The target is the plasmid maintenance system killer protein from Gammaproteobacteria.

Target sequence: MIPSTIERQLARKLDMLAAAEKECDLHNPTGNYYKRLSGTFQGWSSMRVNIQWRLMFRWRNDAADLIYLDPHQDT

Starting antibody Fv, with VH and VL each numbered sequentially: VH: EVQLQESGPGLVKPGGSLSLSCAASGFTFRYVDFSWVRQTPERGLEWVAYISFVKSRKYAPSTVKGRFTVSRDNAKNTLYLQMNSLTSEDTAVYYCAARDPVHHPRFQYWGQGTLVTVSS VL: DIQMTQSPASLSASVGDRVTITCRASENDRLLLAWYQQKPGKSPKLLVYNADKLEEGVPSRFSGSGSGTDFSLTISSLQPEDFATYYCQHRGFDSITFGSGTKLEIK

A model of the two together, with the target as the first chain:
């Protein structure tokens, strides 16, 4: 179900998550649209891959954990 | 096609050490999270250790913590489990398991398992 | 530490039966609960993730559900290939915990 056209951008975003040392690093570049989620997703964070896809993860101990790709188009 | 294959010796004496490896192919190894899971007929599936693609490590408490070390070599596409101070309670089939970031944080791919026997 | 209580430990049923296996978690976190199937001599196979999402290629007779800390796996009409052992699994921040398993046998 993953379009092959996003594989390069997905790899780039995953490398950003691996290189980040602090949560604030994830706000740059601003195209990441990094945010902490609320409600049923409390404790989760998101980072944009493109207009149709985002990475979901938990940020703890200065690292991303439980990372998965989400085809979420609603905020 | 994704393949995971465990390797390692089958028999070791109590108090001894053993290193398991898991060779992986069919995906981009450096973005995949791995776990070691062991199984006996009496206790079923038991998680042992986990290593994320950002090299975050987690271990089952009390039974394996301090004795086992999980590691990965992304250049060789290989996952490792170093097991020290083994007892007969460590006798089990050991699986490596993988999830990639495309799937939710669950173990989609499993190796065939390797038997570790700790016996006098 | 998260405790998982899975029941029943074993179950006998006939082809065509509807069966339900339950799993109770000590914490309410349905997003991290999964169900696995294992046949003798084989590796576990993921059936359901996030409590109620069916893994690709899994037959639609399988379904998962959960409310609060109580979760279930239902097989709506048993087939001969469904006789196996089933495990629930919870993933927390610091631990991964499997249920004790349910062995589903032919009656």

All structures and outcomes here are computed rather than measured, and each comparison reflects how a structure prediction model rates a variant's interface.

## Variant 1: VH 31 and 102

VH Y31A with VH V102F scores below the starting design, which remains the template. In the template, VH Tyr31 lies against target Ala11, Leu14 and Asp15 and hydrogen-bonds to Asp15, while VH Val102 meets target Ile2. The variant cannot be placed reliably. Losing tyrosine's ring and hydroxyl is a plausible cause, though the bulkier phenylalanine may contribute.

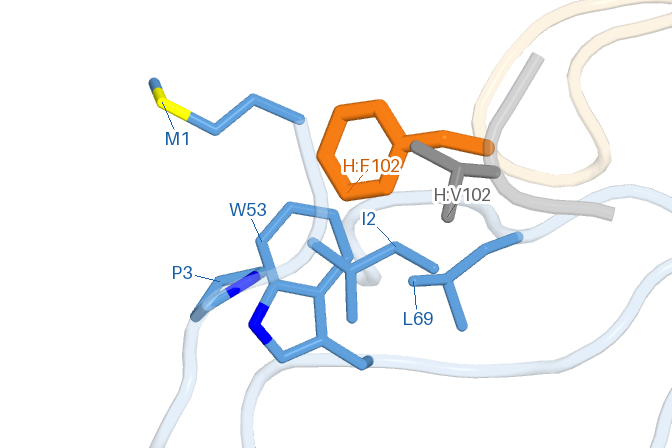
VH V102F near target Met1, Ile2 and Leu69, with the old side chain gray, the new one orange and target residues blue. In every panel, a dashed line is a polar contact in that particular model; only those that persist from model to model count as bonds in the text.

## Variant 2: VH 105 and 106

VH P105V with VH R106W ranks better and becomes the template. VH Val105 covers target Leu66 and Tyr68 as the proline did, and neither residue at VH 106 makes a lasting contact. VH Tyr50 and VL Arg91 lose polar links to target Asp65, and VH His104 loses its packing against target Tyr68, so the contacts do not explain the gain.

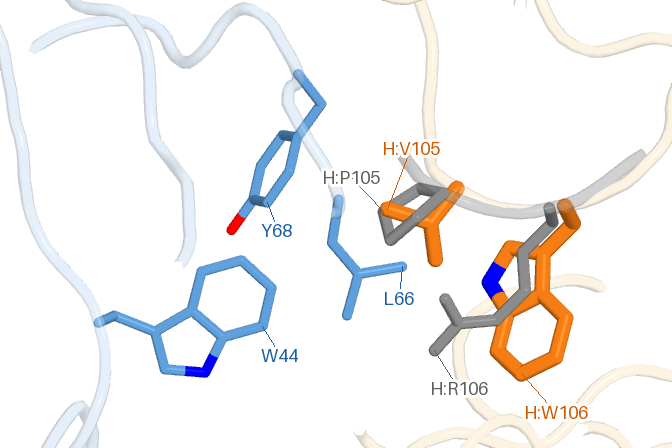
VH P105V and R106W with target Trp44, Leu66 and Tyr68.

## Variant 3: VH 102 and VL 93

VH V102P with VL F93V is disfavored by the calculation. VH Pro102 keeps target Ile2 and adds Leu10 and Leu69, including a backbone hydrogen bond to Leu69. VL Val93 retains target Arg58 and Arg60 but loses Trp44. The missing aromatic surface may outweigh the new contacts.

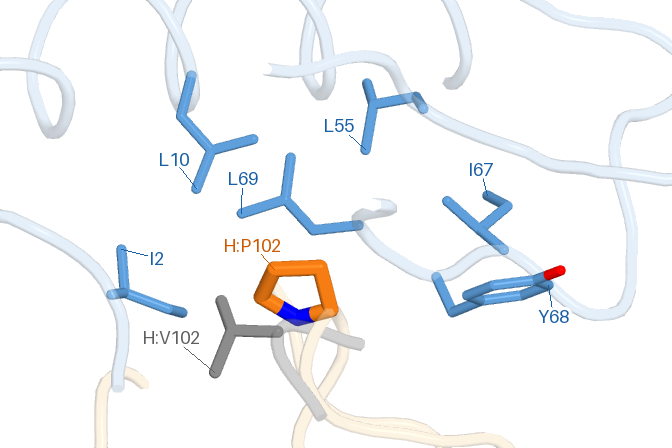
VH V102P with target Ile2, Leu10 and Leu69.

## Variant 4: VH 50 and 53

VH Y50F with VH F53R ranks far worse, with no dependable binding geometry. In the template, VH Tyr50 only grazes target Asp65, whereas VH Phe53 rests on target Leu14, Ala18 and Ile67. Bringing a charge onto that nonpolar patch seems the likelier problem.

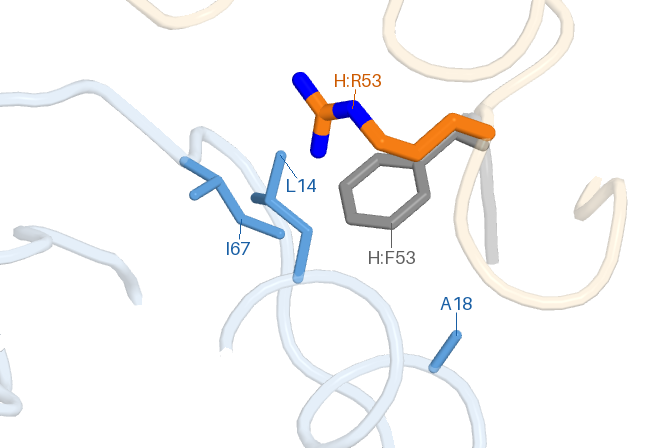
VH F53R with target Leu14, Ala18 and Ile67.

## Variant 5: VH 31 and VL 92

Pairing VH Y31Q with VL G92A scores far below the template. VH Gln31 still touches target Leu14 and hydrogen-bonds to Asp15, and it adds a bond to the Ala11 backbone, but tyrosine's packing against Ala11 and Asp15 is gone. VL 92 brushes target Leu66 either way. Hydrogen bonds apparently cannot substitute for the ring.

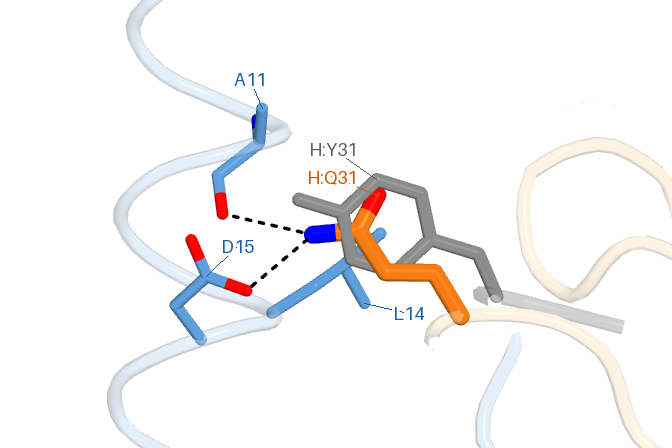
VH Y31Q with target Ala11, Leu14 and Asp15.

## Variant 6: VH 99 and 104

With VH R99I and VH H104S, the design ranks worse. VH Arg99 hydrogen-bonds to the backbone of target Ile67, which an isoleucine side chain cannot do. VH 104 stays marginal to target Tyr68, so the lost bond is the more probable cost.

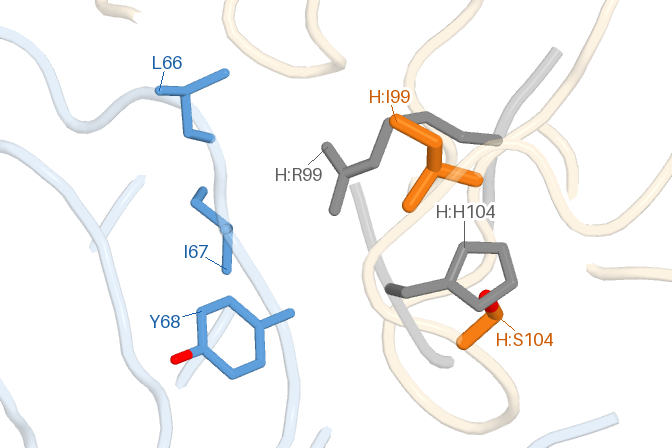
VH H104S and R99I with target Leu66, Ile67 and Tyr68.

## Variant 7: VH 30 and 99

VH R30K with VH R99N scores below the template. VH Lys30 preserves the salt bridge to target Asp15. VH Asn99 hardly reaches target Ile67, suggesting that the backbone bond needs arginine's length as well as a hydrogen-bond donor.

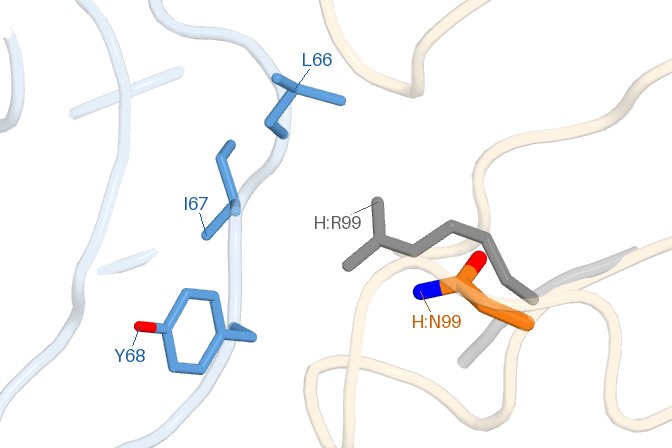
VH R99N with target Leu66, Ile67 and Tyr68.

## Variant 8: VH 103 and VL 92

VH H103F with VL G92S is favored, and both replacements enter the template. VH His103 only skimmed target Leu69, whereas Phe103 settles against target Met1. VL Ser92 has no stable partner, and the glycine made little contact. The new hydrophobic pairing may help, but its effect is not isolated.

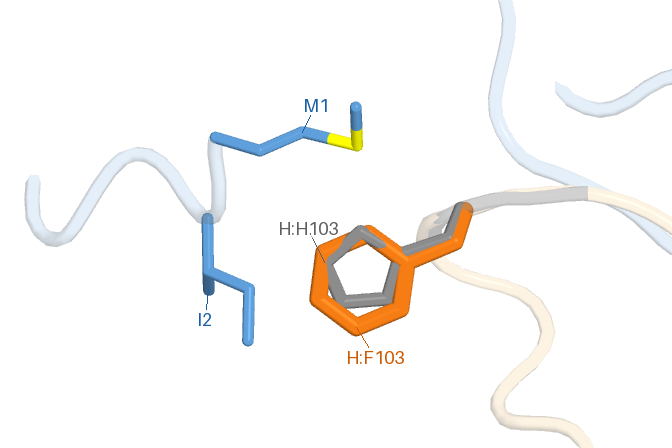
VH H103F with target Met1 and Ile2.

## Variant 9: VH 53 and VL 30

VH F53R with VL R30Q ranks far worse, and the complex becomes uncertain. In the template, VL Arg30 bonds to the backbone of target Gly39 and lies against Gln42, so its loss could matter. Still, this second steep drop with VH Arg53 points toward the nonpolar patch beneath Phe53.

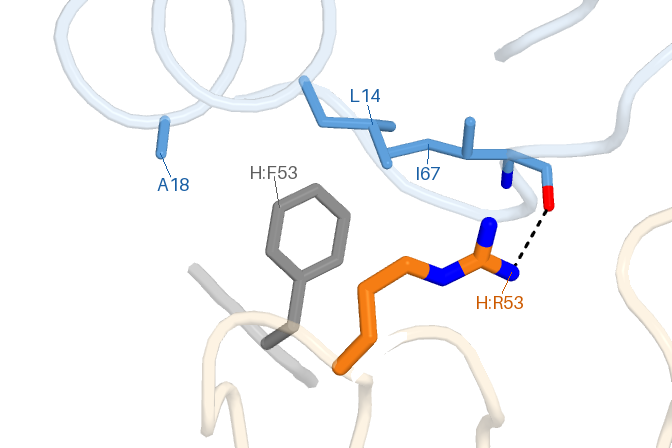
VH F53R beside target Leu14, Ala18 and Ile67.

## Variant 10: VL 91 and 93

Together, VL R91S and VL F93Q score below the template. VL Ser91 nearly loses target Leu66, which the longer arginine covered. VL Phe93 spanned target Arg58, Arg60 and Leu66, but Gln93 keeps only Arg60. A salt bridge gained between VL Asp29 and target Arg58 seems not to repay the lost packing.

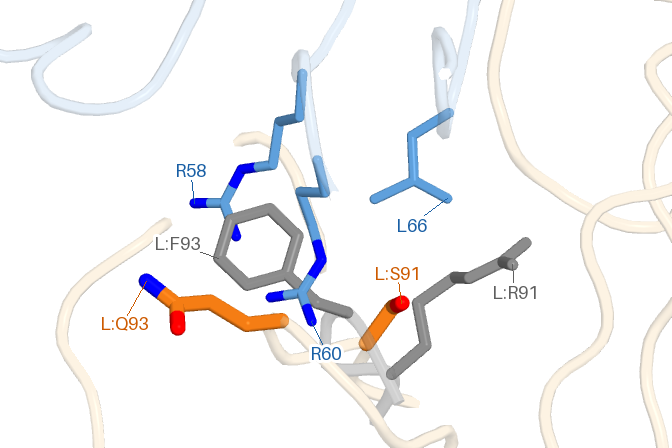
VL F93Q and R91S with target Arg58, Arg60 and Leu66.

## Variant 11: VH 58 and 101

VH K58H with VH P101A is strongly disfavored. At VH 58, a salt bridge to target Asp65 becomes a hydrogen bond. VH Ala101 gives up both proline's packing against target Ile67 and its backbone bond to Leu69, perhaps because the loop is less constrained. Either replacement could be responsible.

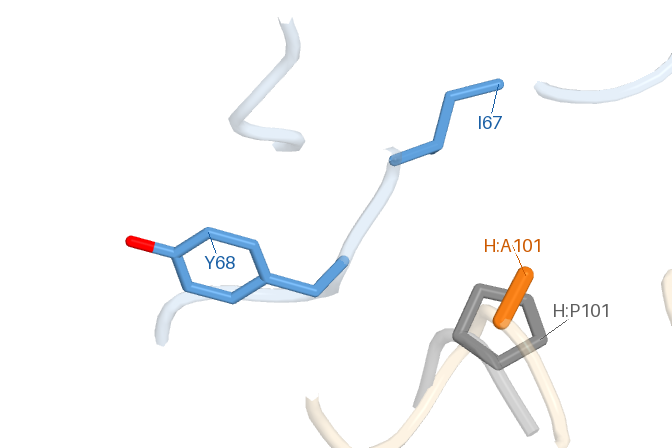
VH P101A with target Ile67 and Tyr68.

## Variant 12: VH 99 and VL 94

VH R99N with VL D94S scores far below the template and yields no trustworthy arrangement. The replacements remove the arginine that bonds to target Ile67 and the charge that pairs with target Arg60. Losing both polar anchors may be why the drop exceeds that of variant 7.

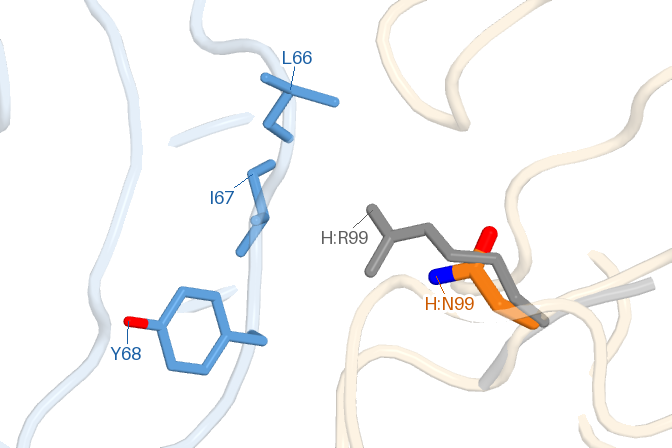
VH R99N beside target Leu66, Ile67 and Tyr68.

## Variant 13: VH 101 and VL 91

Combining VH P101Y and VL R91Y ranks worse. VH Tyr101 keeps the backbone bond to target Leu69, but its side chain meets Tyr68 instead of Ile67. VL Tyr91 still covers target Leu66. These modest changes do not clearly explain the result.

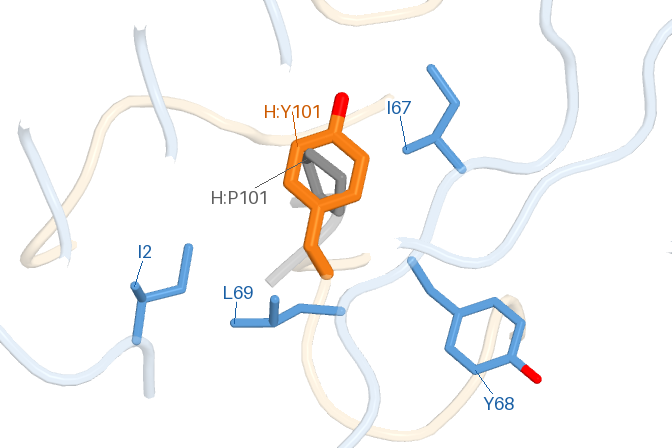
VH P101Y with target Ile67, Tyr68 and Leu69.

## Variant 14: VH 30 and 31

VH R30V with VH Y31V ranks far worse. Valines offer target Asp15 neither the former salt bridge nor the hydrogen bond. The binder shifts, leaving VH Val31 against target Ile2 and Leu14 and VH Phe53 off target Ile67. The original pair probably helps position the antibody on this helix.

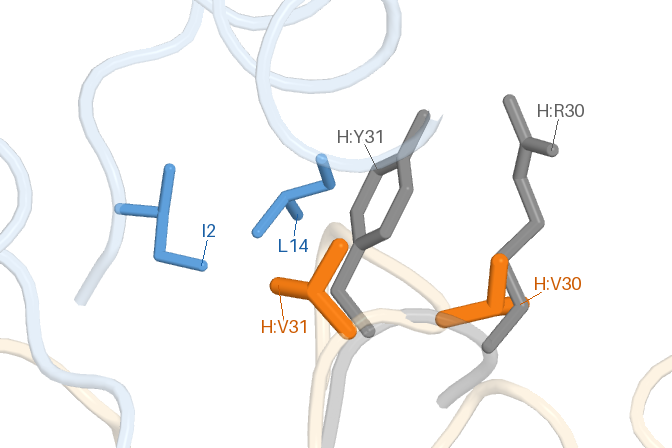
VH Y31V and R30V with target Ile2 and Leu14, the old binder overlaid on the new pose.

## Variant 15: VH 32 and 56

VH V32A with VH S56N scores above the template, and both are kept. Neither position holds a steady target contact before or after, while VH Pro101 loses its packing against target Ile67 and VH Phe103 leaves target Met1. The contacts do not account for the gain, though an effect on loop shape is possible.

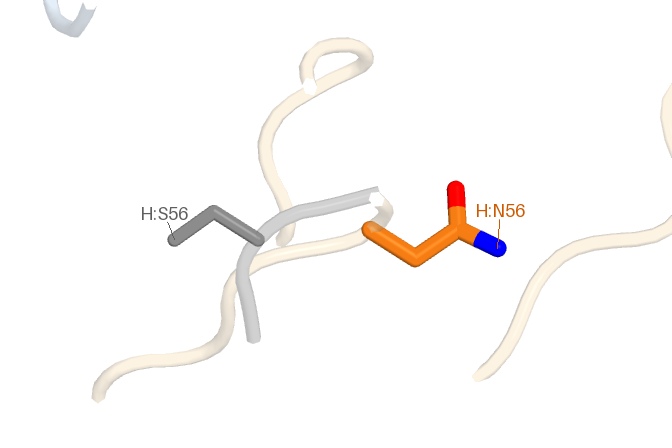
VH S56N, with no target residue close enough to draw.

## The final design

Variant 15 is the best overall and ranks far better than the start, with a moderately confident predicted interface. It carries VH V32A, S56N, H103F, P105V and R106W, plus VL G92S.

Final sequence: VH: EVQLQESGPGLVKPGGSLSLSCAASGFTFRYADFSWVRQTPERGLEWVAYISFVKNRKYAPSTVKGRFTVSRDNAKNTLYLQMNSLTSEDTAVYYCAARDPVFHVWFQYWGQGTLVTVSS VL: DIQMTQSPASLSASVGDRVTITCRASENDRLLLAWYQQKPGKSPKLLVYNADKLEEGVPSRFSGSGSGTDFSLTISSLQPEDFATYYCQHRSFDSITFGSGTKLEIK

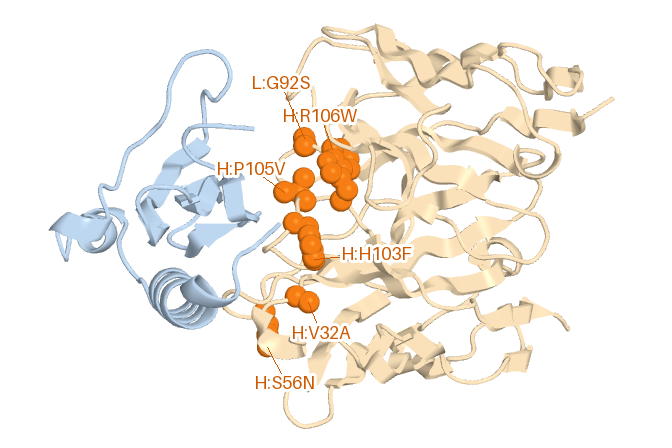
The final complex, with the target pale blue, the binder pale orange and side chains that differ from the start as orange spheres.

## What this target wants

On the target helix, the predictions favor a positive charge at VH 30 for Asp15, tyrosine at VH 31 for both packing and hydrogen bonding, and a hydrophobic ring at VH 53 between target Ala18 and Ile67.

Along target residues 66 to 69, they favor a long donor such as VH Arg99, the backbone bond from VH Pro101, and compact nonpolar packing at VH 105. VL supplies Arg91 against target Leu66, an aromatic at 93 across target Arg58, Arg60 and Leu66, and an acid at 94 for target Arg60.

Because the replacements come in pairs, these individual preferences are inferences. The favored variants alter peripheral positions or preserve existing packing. The predictions argue against arginine at VH 53, removing the rings at VH 31 or VL 93, shortening VH Arg99, and replacing VH Pro101.